The surface this nanobody covers on Thioredoxin C-2 is made of loops and neighbouring stretches of helix. It offers an exposed tryptophan, several aliphatic and small polar side chains, and a cluster of acidic residues.

Target sequence: MSATIVNTTDENFQADVLDAETPVLVDFWAGWCAPCKAIAPVLEELSNEYAGKVKIVKVDVTSCEDTAVKYNIRNIPALLMFKDGEVVAQQVGAAPRSKLAAFIDQNI

Starting nanobody: QLQLVESGGGLVQAGGSLRLSCTASGSSSNMGWFRQGPGKEREFVAVITRRAGITYYVDSVKGRFTISRDNAKNTLYLQMNSLKSEDTAVYYCAAGGTFDIPHLYWGKGTRVTVSS

This is the structural model for those sequences.
Amino acid sequence: MSATIVNTTDENFQADVLDAETPVLVDFWAGWCAPCKAIAPVLEELSNEYAGKVKIVKVDVTSCEDTAVKYNIRNIPALLMFKDGEVVAQQVGAAPRSKLAAFIDQNI
Amino acid sequence: QLQLVESGGGLVQAGGSLRLSCTASGSSSNMGWFRQGPGKEREFVAVITRRAGITYYVDSVKGRFTISRDNAKNTLYLQMNSLKSEDTAVYYCAAGGTFDIPHLYWGKGTRVTVSS
């Protein structure tokens, strides 16, 4: 069984992230951001590896302007870990798989 | 129907600076710059998002170029410092929601020539 990464919207962010029953790793990205695209396959692998332990949600900053403003996103990629509707940690910038996995492990 | 008009191009010596401007005819979403050097394809330079002000630059210009915008004036800027001969190009202002090439509005371009 593989997990599905969710592409949310400003309208769906509450249900997809804030109301989620598991920790949520939120990836702020854009199609014109090469490092964002470089980590996308790693996030797909981690979504499968951490199925049931963390939900992965993607926020496209070019269309999700309200969410990007609310969380003061200035640089991408930015990964925010949410627990019970609150940001508990962040990782800014592309990183190797081992660092991304450690980020998840430390915050679930 | 969005119109984009660039200005500020010219001849400058290597190591010099120029500031490009682009005025949009109306409110636009995300804006940025592309450039096309002699014999080359048009390439991405920089983008800035409308509300959050998220910026992104091609590696070759990081630390030398700064993109900014004034939403009240519908104006986009590119401050280009420490110019190199490789920066010689026609610079195009672009605008679009997702900022992907098939859906961009384009200006006519402004020429920048960097001499050694």

Structures and outcomes here are computed rather than measured, with each change in binding reflecting how a structure prediction model rates that variant's interface. Numbering runs sequentially along each chain, without an antibody scheme. Every mutation is in the binder and is made on the current lead, the best design so far.

## Variant 1: position 56

Problem: Binder Tyr56 rests against the target's Trp32, Cys33 and Pro35. What does mutating Tyr56 to His do?

Solution: Predicted binding is about the same, and the starting design remains the current lead. Histidine reaches the same residues, suggesting that a smaller ring serves as well in this pose.

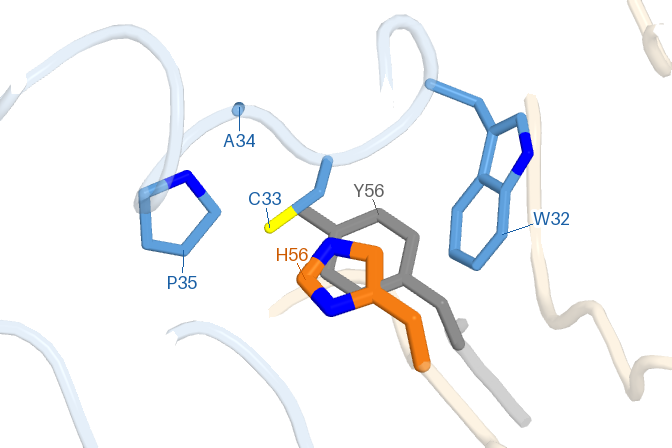
Tyr56 to His, with the old side chain in gray, the new one in orange, and target Trp32, Cys33 and Pro35 in blue. In every panel, a dashed line is a polar contact in that particular model; only those that persist from model to model count as bonds in the text.

## Variant 2: position 54

Problem: Binder Ile54 nestles among target Val61, Ile73, Arg74 and Ile76. How does Ile54 to Asp fare?

Solution: It is predicted to impair binding severely and is dropped. The binder can no longer be placed reliably, probably because a short, charged side chain is costly to bury among mostly nonpolar neighbours.

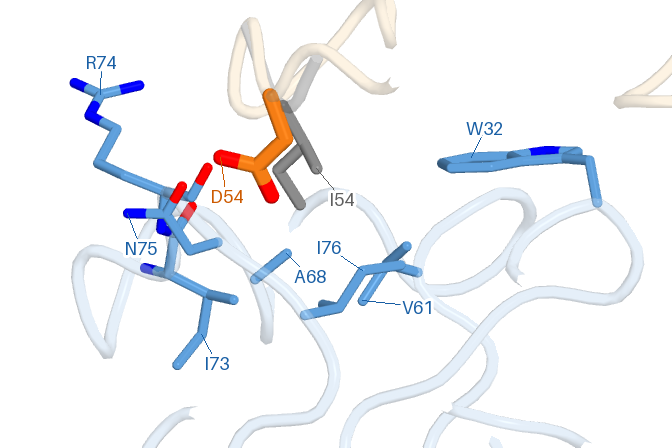
Ile54 to Asp, overlaid on the current lead's pose near target Val61, Ile73, Arg74 and Ile76.

## Variant 3: positions 51 and 54

Problem: Binder Arg51 lies against target Glu65, with a backbone hydrogen bond to it and a salt bridge to target Asp66. What if Arg51 to His is paired with Ile54 to Gln, in the nonpolar patch just described?

Solution: Predicted binding is much weaker, with no dependable pose, so neither is kept. Losing a positive charge and making position 54 polar are both plausible causes, and this variant cannot separate them.

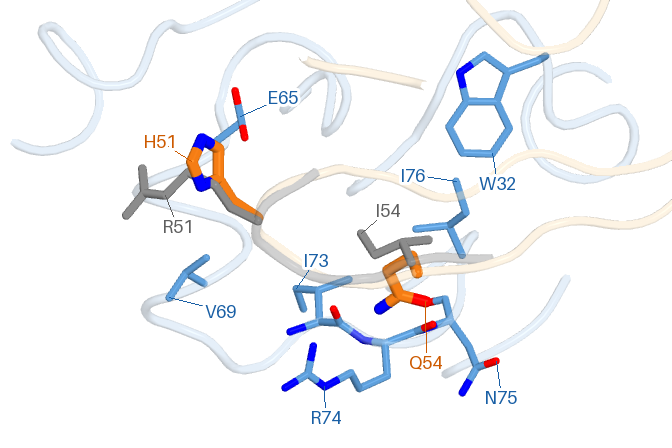
Arg51 to His and Ile54 to Gln, overlaid on the current lead's pose near target Glu65, Val69 and Ile73.

## Variant 4: position 51

Problem: With target Glu65 and Asp66 as the arginine's partners, what comes of Arg51 to Lys alone?

Solution: Modelled binding holds steady, and the current lead stands. Lysine keeps the packing, backbone hydrogen bond and salt bridge, so either long, positive side chain appears to suit these acids.

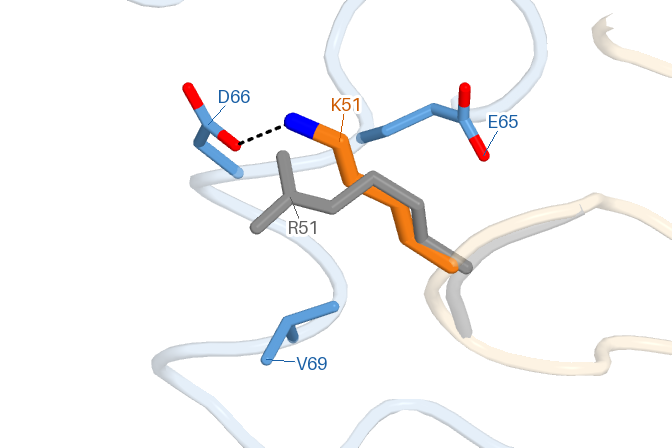
Arg51 to Lys beside target Glu65, Asp66 and Val69.

## Variant 5: position 97

Problem: Binder Gly97 only grazes target Thr62. What is the effect of Gly97 to Asn?

Solution: There is little change in predicted binding, so glycine stays. Asparagine makes the same marginal contact, as might be expected at the rim of an interface.

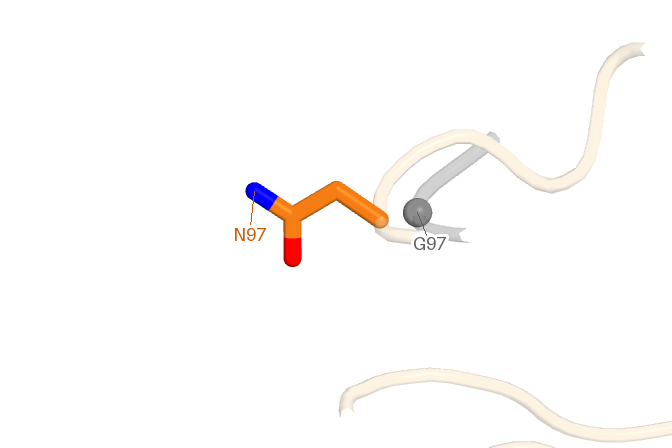
Gly97 to Asn, with no target residue near enough to draw.

## Variant 6: positions 47 and 53

Problem: Binder Val47 leans on target Trp32, while binder Gly53 just brushes target Arg74. What happens with Val47 to Tyr and Gly53 to Glu?

Solution: The pair is predicted to impair binding and is set aside. No trustworthy pose emerges. Tyrosine may crowd the tryptophan, or the loop may need glycine's flexibility, but neither mutation is tested alone.

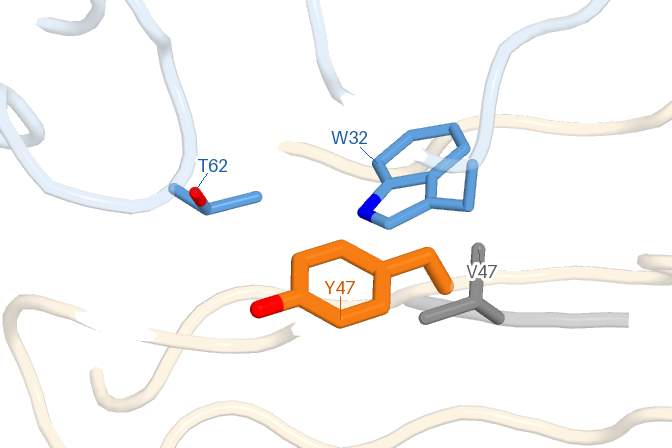
Val47 to Tyr beside target Trp32 and Thr62.

## Variant 7: position 49

Problem: Binder Thr49 also touches target Trp32. How does the interface respond to Thr49 to Lys?

Solution: Predicted binding falls sharply, and threonine is retained. The binder's placement becomes uncertain, perhaps because a long, charged side chain cannot fit where a compact one sits.

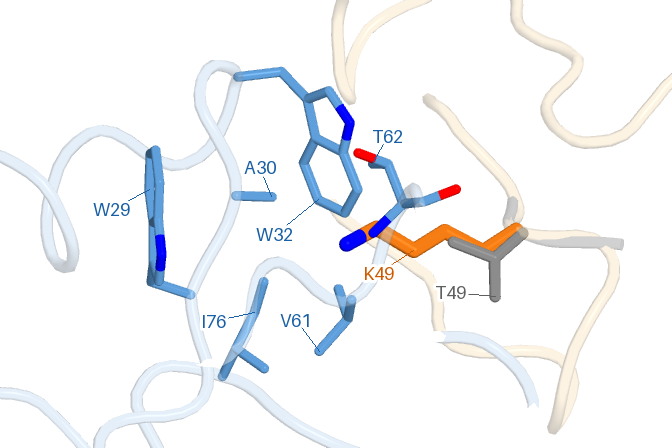
Thr49 to Lys, overlaid on the current lead's pose near target Trp32, Val61 and Thr62.

## Variant 8: position 30

Problem: Binder Asn30 makes only glancing contact with target Thr62. What does Asn30 to Ser do?

Solution: It is predicted to improve binding, and this variant becomes the current lead. Serine touches the same threonine just as lightly, so the contacts do not explain the gain.

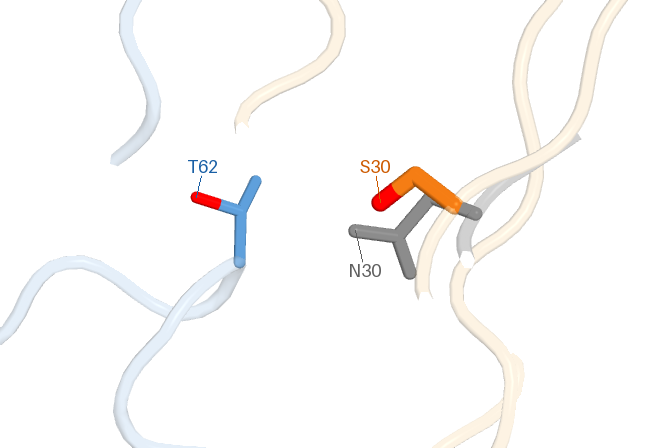
Asn30 to Ser beside target Thr62.

## Variant 9: positions 50 and 97

Problem: Binder Arg50 scarcely reaches target Glu65, and binder Gly97 skims target Thr62. What follows from Arg50 to Ser with Gly97 to Glu?

Solution: Predicted binding is much stronger, and both mutations join the current lead. Ser50 hydrogen bonds to target Glu65, while Glu97 has no consistent partner on the target.

The pose also shifts. Binder Thr49 leaves target Trp32 to touch target Thr62 and hydrogen bond to Glu65, and binder Phe44 now meets the tryptophan. Binder Ala52 and Ile54 lose touch with target Ala68 and Val61, respectively. The gain may come from this broader rearrangement, and it cannot be assigned to either mutation alone.

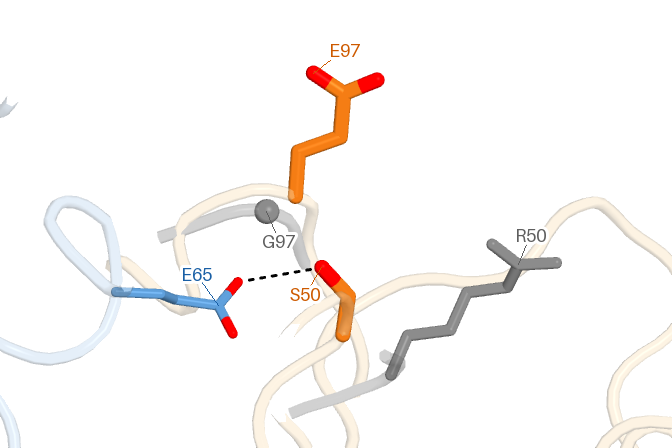
Arg50 to Ser and Gly97 to Glu, shown with target Glu65 and the previous binder overlaid on this variant's pose.

## Variant 10: positions 29 and 54

Problem: Binder Ile54 now sits against target Val69 and Arg74, while binder Ser29 has no lasting target contact. How do Ser29 to Gly and Ile54 to Leu fare?

Solution: Together they are predicted to improve binding, and both are carried forward. Gly29 also lacks a regular partner, Leu54 keeps only target Val69, and binder Ser50 loses its hydrogen bond to target Glu65. These contacts do not account for the improvement or reveal which mutation is responsible.

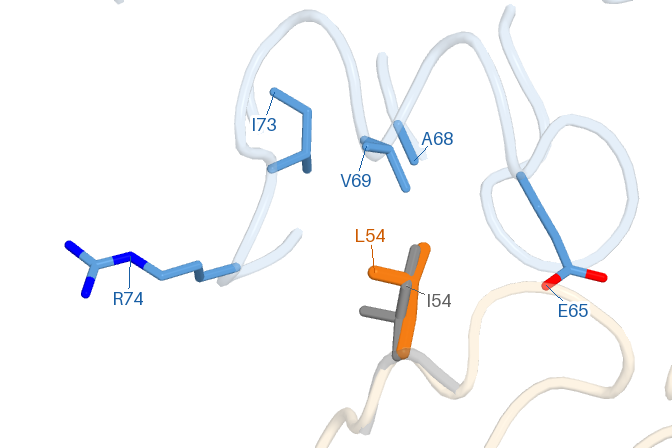
Ile54 to Leu near target Ala68, Val69 and Arg74.

## Variant 11: positions 49 and 99

Problem: Binder Thr49 contacts target Thr62 and Glu65, hydrogen bonding to the latter, and binder Phe99 covers target Trp32 and Thr62. What about Thr49 to Leu with Phe99 to Leu?

Solution: Much weaker predicted binding rules the pair out. Leu49 keeps its neighbours but loses the hydrogen bond, and binder Leu99 and Ile101 both miss the tryptophan. New contacts, including binder Phe34 with target Trp32, apparently cannot make up for the lost hydroxyl, the lost ring, or both.

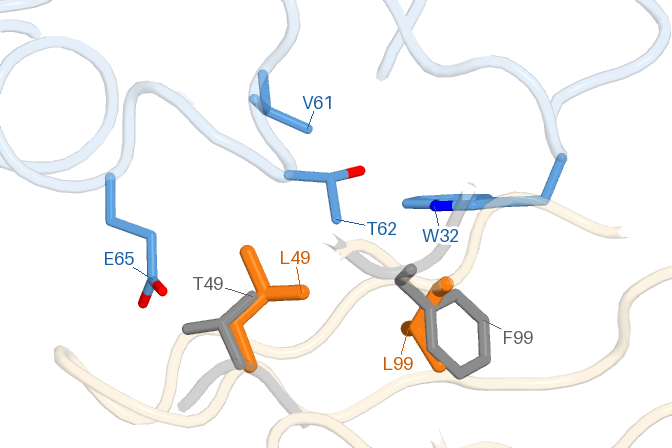
Thr49 to Leu and Phe99 to Leu near target Trp32, Thr62 and Glu65.

## Variant 12: position 98

Problem: Binder Thr98 rests on target Ser63. What does Thr98 to Tyr change?

Solution: Predicted binding is essentially unchanged, and the current lead stays. The ring meets the same serine, so its extra bulk seems to go unused.

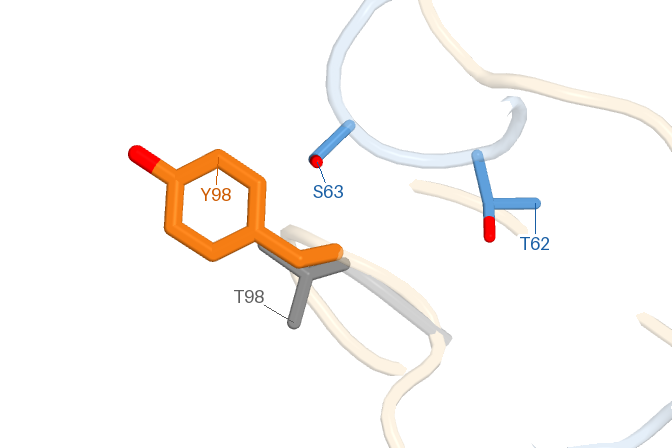
Thr98 to Tyr beside target Thr62 and Ser63.

## Variant 13: position 56

Problem: In the current lead, binder Tyr56 lies against target Trp32, Val61 and Arg74 and hydrogen bonds to the backbone of target Ile73. What results from Tyr56 to Arg?

Solution: The mutation is predicted to impair binding greatly and is discarded. No reliable pose is found. Arginine probably cannot reproduce the ring's fit, and it would bring a positive charge close to target Arg74.

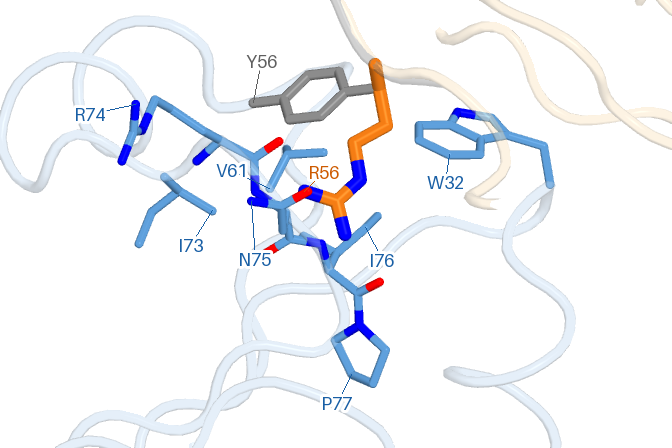
Tyr56 to Arg, overlaid on the current lead's pose near target Trp32, Val61, Ile73 and Arg74.

## Variant 14: positions 49 and 56

Problem: Besides their packing, binder Thr49 and Tyr56 hydrogen bond to target Glu65 and Ile73, respectively. How does Thr49 to Tyr combine with Tyr56 to Asn?

Solution: Modelled binding is far weaker, so the current lead is kept. The pose is too uncertain to read contacts from. Crowding at position 49 and loss of the ring at 56 could each contribute.

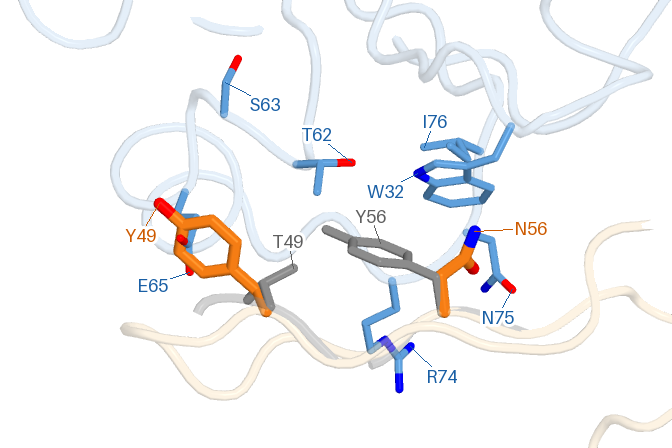
Thr49 to Tyr and Tyr56 to Asn, overlaid on the current lead's pose near target Trp32, Thr62, Glu65 and Arg74.

## Variant 15: positions 52 and 101

Problem: Binder Ala52 touches target Glu65 and makes a backbone hydrogen bond to it, while binder Ile101 leans on target Trp32. What do Ala52 to Arg and Ile101 to Thr do?

Solution: They leave predicted binding about level and are not adopted. Arg52 keeps alanine's contacts, reaches target Val69 and forms a salt bridge with target Asp66, whereas Thr101 only brushes target Gly31 and Trp32. Gains and losses may cancel.

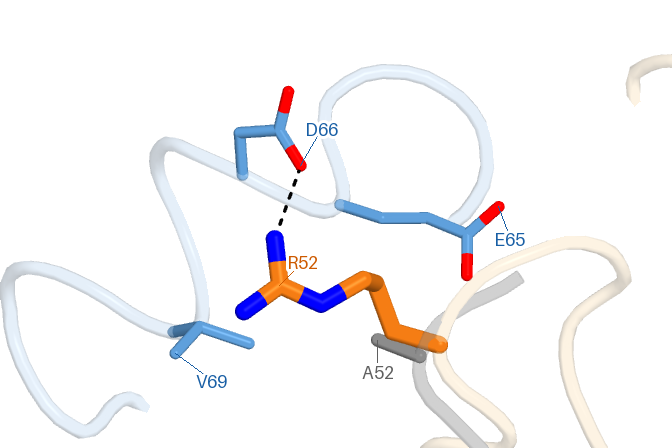
Ala52 to Arg beside target Glu65, Asp66 and Val69.

## Variant 16: positions 99 and 101

Problem: Binder Phe99 and Ile101 both contact target Trp32, and the phenylalanine also meets target Thr62. What happens with Phe99 to Gln and Ile101 to Tyr?

Solution: Predicted binding drops steeply, and neither is kept. Tyr101 settles against target Gly31 and Trp32, but Gln99 merely grazes target Asp60. Variant 11 also loses Phe99 with a similar outcome, which suggests the ring matters, though neither variant isolates it.

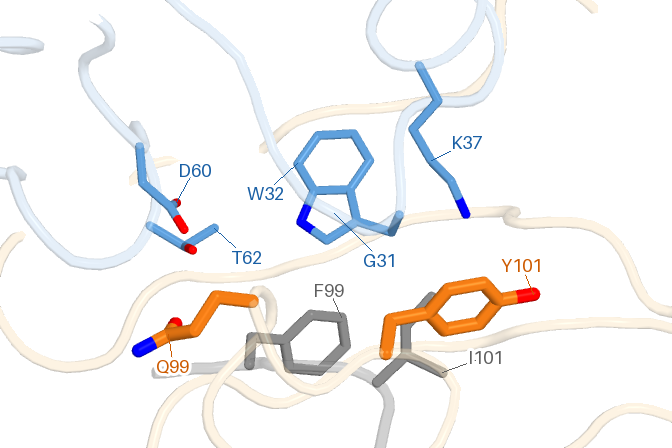
Phe99 to Gln and Ile101 to Tyr near target Gly31, Trp32, Asp60 and Thr62.

## Variant 17: position 98

Problem: Binder Thr98 still sits against target Ser63. How does Thr98 to Leu compare?

Solution: It makes no appreciable difference to predicted binding, so threonine remains. Leucine only skims target Thr62 and Ser63, implying that close contact here contributes little.

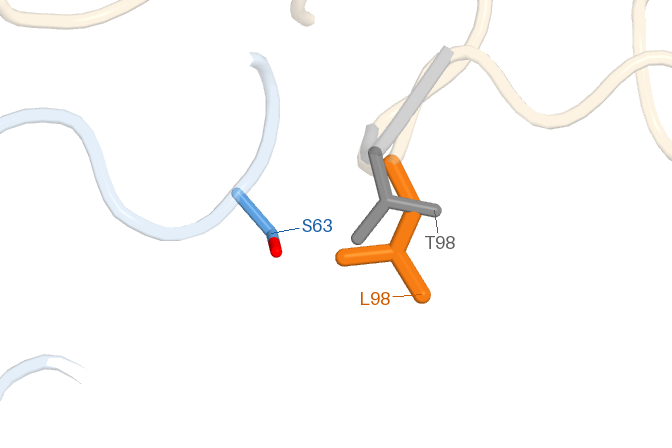
Thr98 to Leu beside target Ser63.

## Variant 18: positions 51 and 56

Problem: Binder Arg51 now forms salt bridges with target Asp10, Glu65 and Asp66, and binder Tyr56 engages target Trp32, Val61, Ile73 and Arg74. What comes of Arg51 to Lys with Tyr56 to Ile?

Solution: The pair is predicted to impair binding heavily and is left behind. Lys51 still touches target Glu65 but loses the salt bridges and backbone hydrogen bond. Ile56 contacts target Val61 and Ile76, giving up the tryptophan and the hydrogen bond to target Ile73. Lysine is tolerated in variant 4, which casts suspicion on Ile56, but that comparison precedes the pose shift, so either mutation could matter.

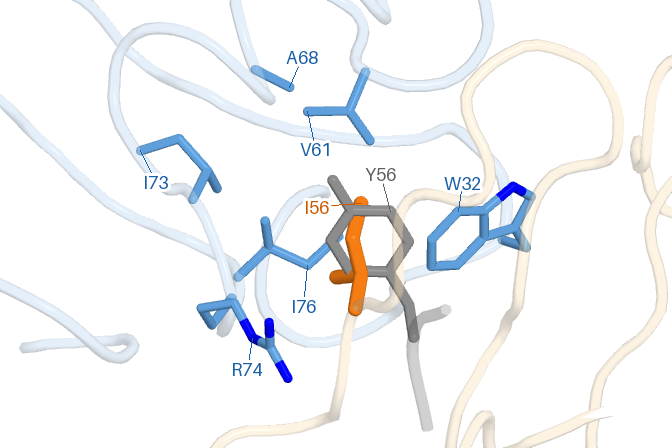
Tyr56 to Ile near target Trp32, Val61, Ile73 and Ile76.

## The best design

The best design overall is variant 10, with predicted binding far stronger than the start's and a confidently modelled interface. It carries Ser29 to Gly, Asn30 to Ser, Arg50 to Ser, Ile54 to Leu and Gly97 to Glu.

Final sequence: QLQLVESGGGLVQAGGSLRLSCTASGSSGSMGWFRQGPGKEREFVAVITSRAGLTYYVDSVKGRFTISRDNAKNTLYLQMNSLKSEDTAVYYCAAGETFDIPHLYWGKGTRVTVSS

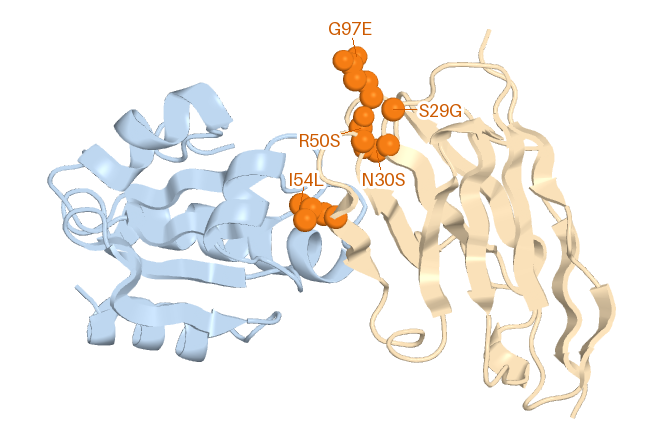
The final complex, with the target in pale blue, the binder in pale orange, and side chains that differ from the start as orange spheres.

## What this target wants

The predictions favor aromatic and aliphatic side chains around target Trp32, supplied by binder Phe44, Val47, Tyr56, Phe99 and Ile101. A ring looks especially valuable at position 56, where tyrosine also hydrogen bonds to the target's backbone, and probably at 99.

Opposite the target's Asp10, Glu65 and Asp66, they favor a long, positive side chain at binder position 51, supported by backbone hydrogen bonds at 51 and 52. Binder position 49 appears to need something small that can hydrogen bond, like threonine, and 54 something aliphatic to meet target Val69. Serine is preferred to asparagine at binder position 30, and Ser50 with Glu97 is favored as a pair, although none of these is a main contact in the final model. Position 98 is permissive.

The changes to avoid, by these predictions, are a charged or polar residue at binder position 54, a bulky one at 49, and loss of the ring at 56 or 99. Single mutations support this at 49, 54 and 56, while the case for 99 rests on paired mutations.